Designing a nanobody against a glutaredoxin family protein

The target is a glutaredoxin family protein from an Acidimicrobiia bacterium.

Target sequence: MMVDRPYVELITKDNCPLCESGADTLRRATSKFKIDIREIDIFDDDDIYDAYSTRVPVVLAPNGSVIDEGKLSQAKLTPALLRLKVSG

Starting nanobody: QWQLVESGGGLVQAGGSLRLSCTASGFTSDYDLMGWYRQTAGNEREWVAFIHPNGRTFYADSVKGRFTISRDNAKNTVYLQMNSLKPEDTAVYYCATVETLGDRDKIYWGQGTPVTVSS

Here is the predicted structure of the unmutated complex.
Amino acid sequence: MMVDRPYVELITKDNCPLCESGADTLRRATSKFKIDIREIDIFDDDDIYDAYSTRVPVVLAPNGSVIDEGKLSQAKLTPALLRLKVSG
Amino acid sequence: QWQLVESGGGLVQAGGSLRLSCTASGFTSDYDLMGWYRQTAGNEREWVAFIHPNGRTFYADSVKGRFTISRDNAKNTVYLQMNSLKPEDTAVYYCATVETLGDRDKIYWGQGTPVTVSS
């Protein structure tokens, strides 16, 4: 029986210091739970750009729900990451 | 109205042990996760351990093998047994509960209990 690894999506852009620090925060939080990060650049998709370009960085659950955005916080990220791990 | 009451903090020498308790009182909905964070001055709160209602436990890497989280459902209480304490464990420890409201989480915090580990 195959077990898919849980993942989150990080909506981001280049030349964004808040996005860079957010990515570091997310890596620290996800490494503890073996959760994959899938990065999406806002310039790669018009719908992503329209939804998130002023809100980056944004962390999405696989169902599209926003886990955290802006100044990312391990405290806010951790419960959602644990939930992904438990339900998987 | 939710109340989380922590106890068990104090001063202990390196290598020692402490047991923290957190009793949830008040109402209402089932909790998703209950556990512990800690905070040092000038830093964000750092996650330490969670216990899920199904009994599964989760630990930060820095405390694995030294800390054990457990619960007593009859008393609505979680415990954090902290063994082999190090000066780096010095912090204010906060009990936390996580409640899912719609598709977002709400974290409820206790008042904090200080733990000091002297070398």

The site lies mainly on the target's helix from Ala75 to Val86 and on neighbouring strand residues between Ala61 and Glu69. Numbering runs sequentially along each chain and follows no antibody scheme. All structures and binding outcomes here are predictions, with no affinity measurements behind them.

Each step mutates the parent sequence, meaning the best design so far. The starting nanobody has no reliable placement on the target.

Problem: What does Val98Trp, a much larger side chain in the binder's CDR3 loop, do?

Solution: It is predicted to be deleterious, so Val98 stays. Neither version docks convincingly, which leaves no contacts to explain the result.

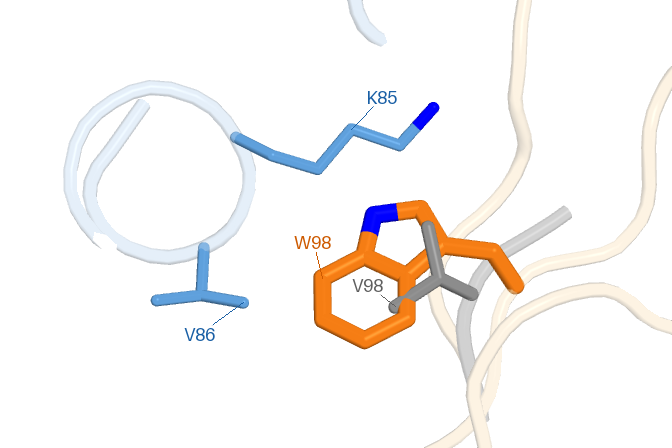
Val98Trp near target Lys85 and Val86, with the old binder laid onto the new pose (old side chain gray, new one orange, target residues blue). Here and below, any dashes link polar atoms that lie close in one sampled model; the text counts only contacts that most of the models share.

Problem: How does Ile107Asp, which puts a negative charge in CDR3, fare?

Solution: It scores below the parent sequence and is dropped. The binder's placement is uncertain before and after, so the cause is unclear.

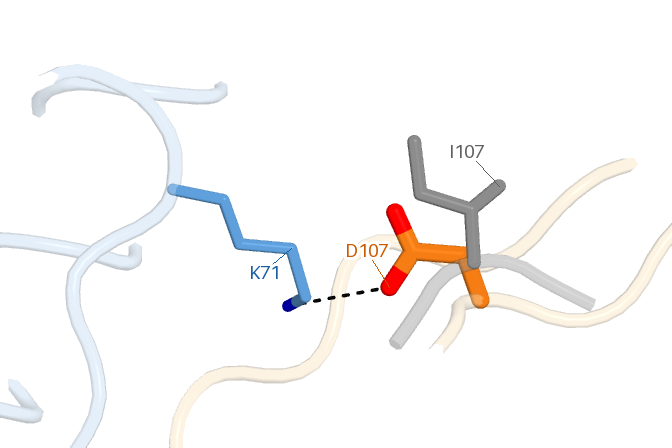
Ile107Asp near target Lys71, with the old binder laid onto the new pose.

Problem: What follows from pairing Leu33Phe in CDR1 with Val98Ile in CDR3?

Solution: The pair is predicted to be neutral and is not kept. A defined pose does emerge, with binder Phe33 against target Pro79, Leu82 and Val86, and binder Ile98 against Pro79. Plausible hydrophobic contacts thus need not improve a design.

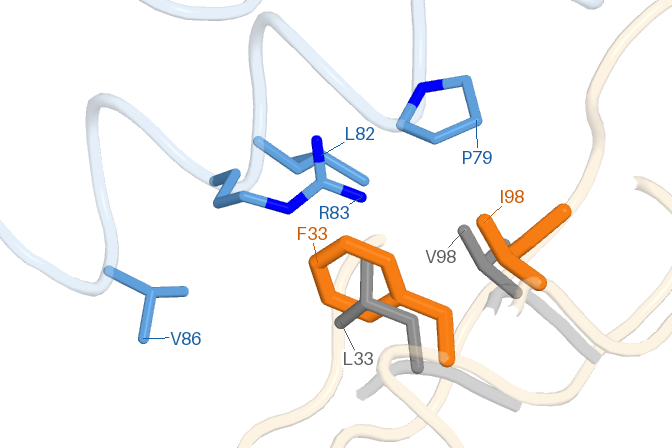
Leu33Phe and Val98Ile with target Pro79, Leu82, Arg83 and Val86.

Problem: Does it matter if Phe50Leu removes an aromatic ring from CDR2?

Solution: The variant is expected to be a weaker binder, and Phe50 remains. Neither version has a dependable pose from which to read a reason.

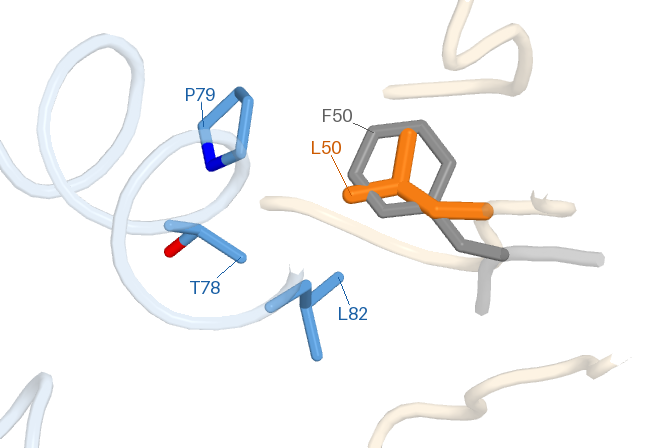
Phe50Leu with target Thr78, Pro79 and Leu82.

Problem: His52Phe in CDR2 and Thr100Ile in CDR3 both replace polar side chains with nonpolar ones. What happens?

Solution: Together they are predicted to be beneficial, and both enter the parent sequence. The previously unplaced binder settles on the helix, with its Phe52 against target Leu82, Arg83 and Val86 and its Ile100 against Arg83. Nonpolar groups plausibly suit this surface, including the hydrocarbon stem of the arginine, but neither mutation can be credited alone.

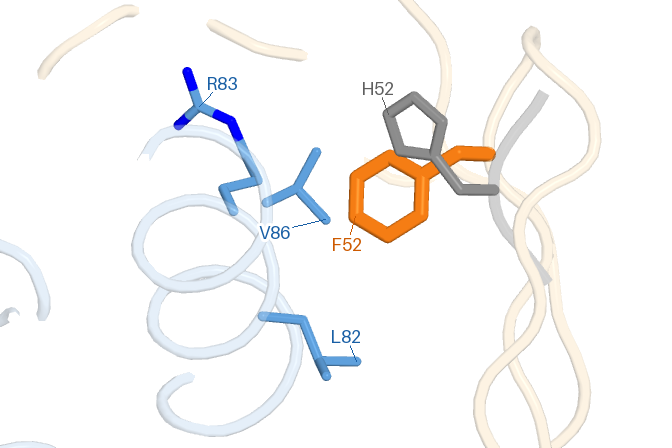
His52Phe with target Leu82, Arg83 and Val86.

Problem: What comes of making Val98Leu and Asp105Tyr together in CDR3?

Solution: The variant scores above the parent sequence and replaces it. Binder residue 98 shifts from target Pro79 to Arg83. Binder residue 105 gives up a salt bridge with Arg83 and, as tyrosine, lies against target Ala61, Ser65, Ile67 and Ala80 while hydrogen bonding to Val66, backbone to backbone.

Elsewhere in the binder, Asp32 takes up a salt bridge with target Arg83, and Trp47 leaves target Leu82. Binder Asp103 now uses its own backbone to bond with target Val66, while binder Arg104 loses such a bond. A ring spanning strand and helix may explain the gain, though this step does not separate the mutations.

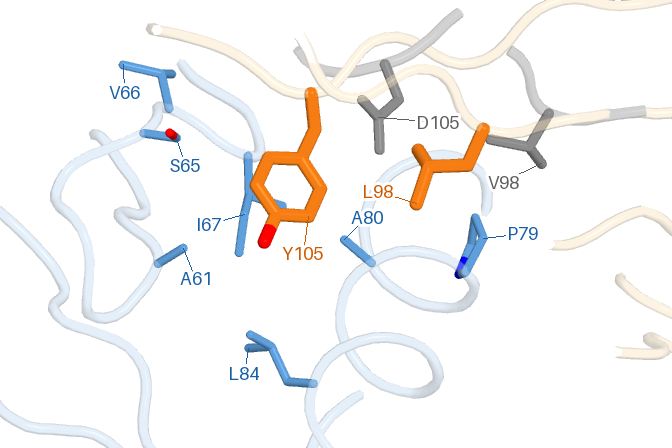
Asp105Tyr and Val98Leu with target Ala61, Ser65, Val66, Ile67, Pro79 and Ala80.

Problem: How does the design respond to Leu101Phe in CDR3?

Solution: It scores about level with the parent sequence, so Leu101 stays. Neither side chain makes lasting contact with the target. Nearby, binder Leu98 gains packing on target Pro79 and Ala80, while binder Asp32 and Arg104 lose some, and these shifts may cancel.

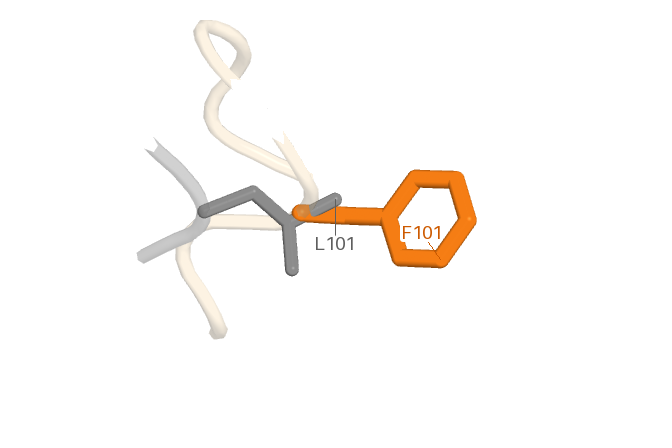
Leu101Phe, with no target residue close enough to draw.

Problem: Suppose CDR3 takes both Asp103Gly and Tyr105Asp. Which way does the prediction go?

Solution: The pair is predicted to be deleterious and is discarded. Both binder positions keep their backbone bonds to target Val66, but residue 105 trades its ring packing for the earlier salt bridge with target Arg83. That trade is the likely cost, although this step alone cannot clear the glycine.

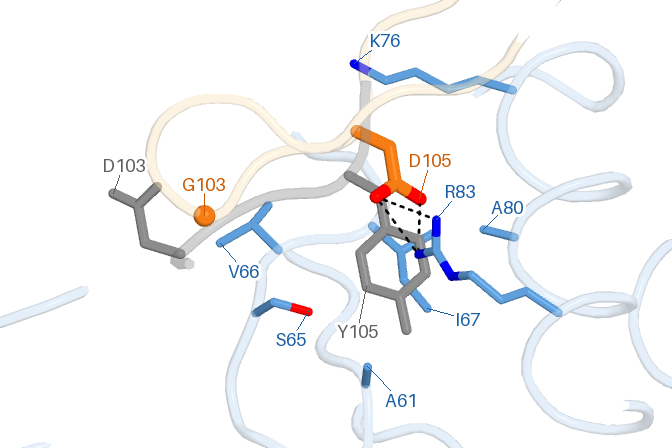
Tyr105Asp and Asp103Gly with target Ala61, Ser65, Val66, Ile67, Ala80 and Arg83.

Problem: What is the effect of Lys106Ile, which removes a positive charge from CDR3?

Solution: This variant is expected to be a stronger binder and becomes the parent sequence. Neither lysine nor isoleucine steadily touches the target. Binder Leu98 gains contact with target Pro79, and binder Arg104 loses contact with target Val66. The benefit may be indirect, through loop shape or less positive charge near a basic site.

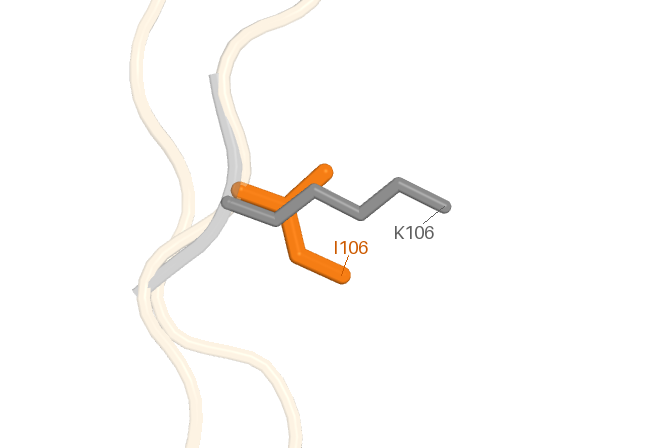
Lys106Ile, with no target residue close enough to draw.

Problem: What does Tyr105Asp do on its own?

Solution: It scores far below the parent sequence, and Tyr105 is retained. The binder's aspartate forms a salt bridge with target Arg83 and a backbone hydrogen bond to target Lys76. However, the packing on target Ala61, Ser65, Ile67 and Ala80 disappears, as does the backbone bond to Val66, and binder Ile107 leaves target Pro79. With the mutation isolated, we can infer that a charge pair is a poor substitute for a ring on this largely nonpolar patch.

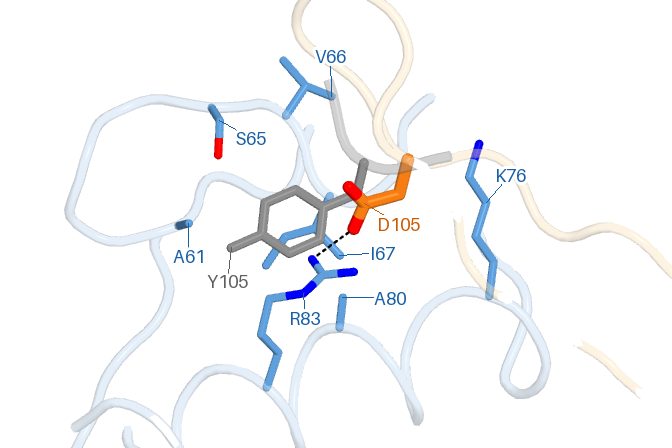
Tyr105Asp with target Ala61, Ser65, Val66, Ile67, Lys76, Ala80 and Arg83.

Problem: And if Asp103Tyr places another tyrosine in CDR3?

Solution: The mutation is predicted to be deleterious and is set aside. The ring reaches target Ala61, Asn63, Ser65 and Leu84, but this position's backbone bond to Val66 is gone. Binder Leu33 also loses target Pro79, and binder Phe52 loses target Arg83 and Val86. New contacts, including a salt bridge from binder Glu44 to target Arg28, apparently fail to compensate.

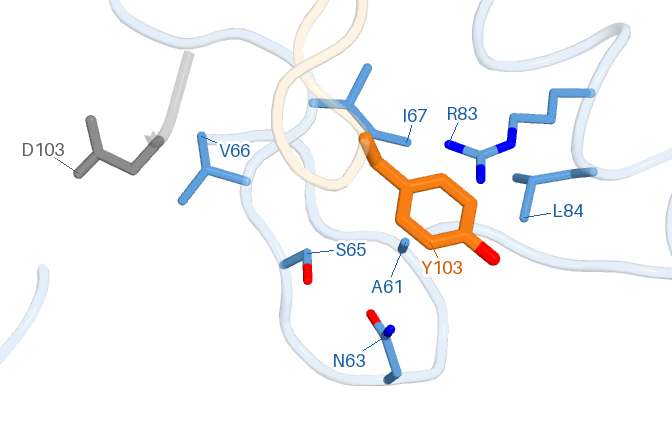
Asp103Tyr with target Ala61, Asn63, Ser65, Val66 and Leu84, the old binder laid onto the new pose.

Problem: How do Tyr105His and Ile107Arg, both making CDR3 more polar, turn out?

Solution: The variant is expected to be a much weaker binder and is rejected. In the parent sequence, Tyr105 spans the target's strand and helix, and Ile107 rests on target Lys76 and Pro79. After the change, no trustworthy pose remains. Lost packing and repulsion from Lys76 are both possible causes, but the blame cannot be divided.

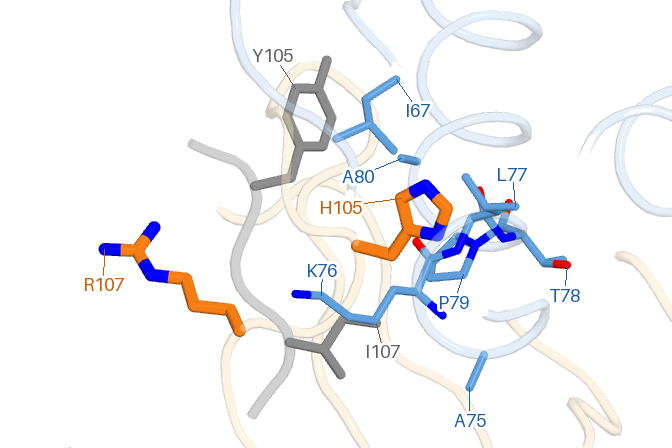
Tyr105His and Ile107Arg with target Ile67, Lys76, Pro79 and Ala80, the variant laid onto the earlier design's pose.

Problem: What about Asp103Leu, an aliphatic side chain in place of the CDR3 acid?

Solution: It scores below the parent sequence, which stays unchanged. The leucine touches target Ser65 but forfeits the backbone bond to Val66. Despite some new packing elsewhere, binder Leu33 loses target Pro79, and binder Phe52 loses target Leu82 and Val86. As with tyrosine, bulk here seems to disturb the binder's seat on the helix.

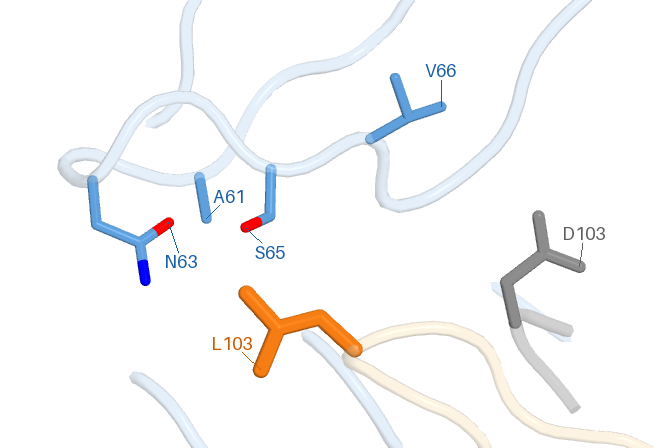
Asp103Leu with target Ala61, Asn63, Ser65 and Val66, the old binder laid onto the new pose.

Problem: Leu101Glu swaps a hydrophobic CDR3 residue for an acidic one. What should we expect?

Solution: It is predicted to be beneficial and is carried forward. Neither residue holds a stable contact with the target, so contacts do not explain the gain. Since phenylalanine here is neutral, one possibility is that negative charge offers a longer-range attraction to the site's lysines and arginines.

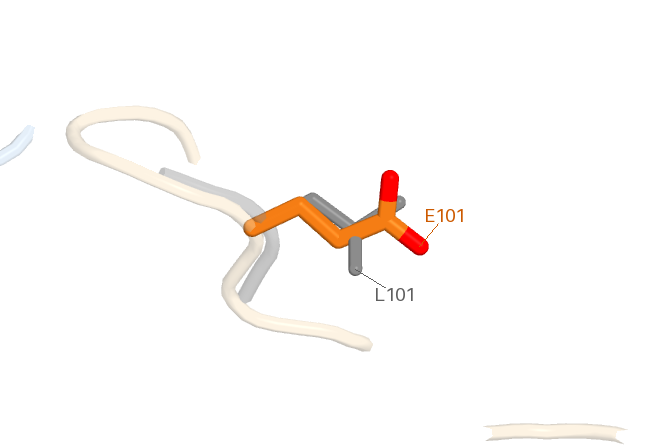
Leu101Glu, with no target residue close enough to draw.

Problem: How does Asp103Gly fare alone?

Solution: The variant scores above the parent sequence and takes its place. The backbone bond to target Val66 persists, and the contacts are otherwise unchanged. Glycine may let the loop make that bond with less strain, which fits the losses with tyrosine and leucine. The result also points to Tyr105Asp as the liability when the two are paired, though the parent sequence has since changed.

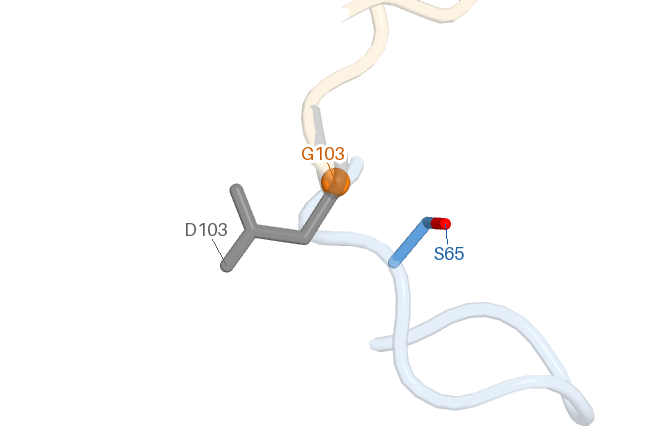
Asp103Gly with target Ser65.

Problem: What does Asp30Ser, removing a negative charge from CDR1, do?

Solution: It is predicted to be neutral, and Asp30 stays. Neither residue engages the target consistently, which fits the lack of an effect.

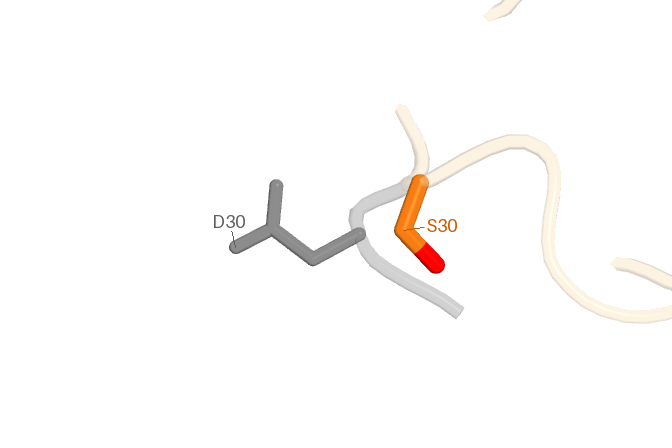
Asp30Ser, with no target residue close enough to draw.

Problem: Tyr31Ile in CDR1 and Ile100Val in CDR3 both shrink a side chain. What is the result?

Solution: The pair scores about the same as the parent sequence and is not adopted. Binder residue 31 loses its packing on target Arg83. Binder Ile100 only grazes target Ser65, and the valine brushes both Ser65 and Arg83, while binder Leu98 gains target Ala80. These positions may be peripheral, or their effects may offset each other.

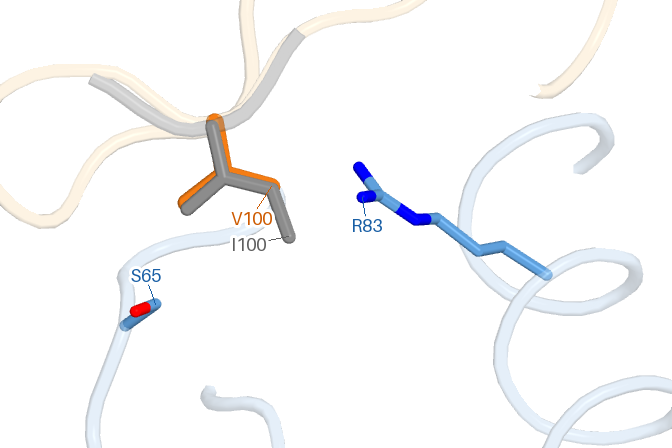
Ile100Val with target Ser65 and Arg83.

The best design carries His52Phe, Val98Leu, Thr100Ile, Leu101Glu, Asp103Gly, Asp105Tyr and Lys106Ile. It scores far above the starting nanobody, and its interface is predicted with confidence.

Final sequence: QWQLVESGGGLVQAGGSLRLSCTASGFTSDYDLMGWYRQTAGNEREWVAFIFPNGRTFYADSVKGRFTISRDNAKNTVYLQMNSLKPEDTAVYYCATLEIEGGRYIIYWGQGTPVTVSS

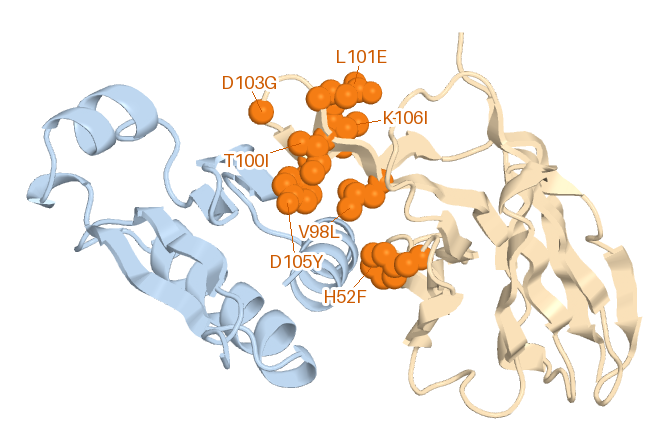
The whole final complex, with the target pale blue, the binder pale orange and the side chains that differ from the start as orange spheres.

What, then, does this target want from a binder? Along its helix, the predictions favor aromatic and aliphatic cover. Binder Leu33, Tyr37, Phe50, Leu98 and Ile107 gather around target Pro79, while binder Phe50, Phe52 and Phe58 meet target Leu82, the latter two also reaching Val86. Target Arg83 serves as a packing surface for binder Tyr31, Phe52 and Leu98.

At the strand, the clearest preference is for tyrosine at binder position 105, lying across target Ala61, Ser65, Ile67 and the helix's Ala80. Its backbone and that of binder residue 103, best as glycine among the residues tried, bond to target Val66. Between them, binder Arg104 forms a salt bridge with target Glu69, though it also sits near the like-charged Arg55. Away from direct contact, the predictions favor glutamate at binder position 101 and isoleucine at 106.

The predictions disfavor bulky side chains at binder position 103 and, most strongly, aspartate at 105 or histidine at 105 combined with arginine at 107. Tryptophan at 98, leucine at 50 and aspartate at 107 also fare poorly, although only in designs without a settled pose. Overall, they favor preserving nonpolar packing and backbone pairing over trading either for a salt bridge or extra side-chain contact.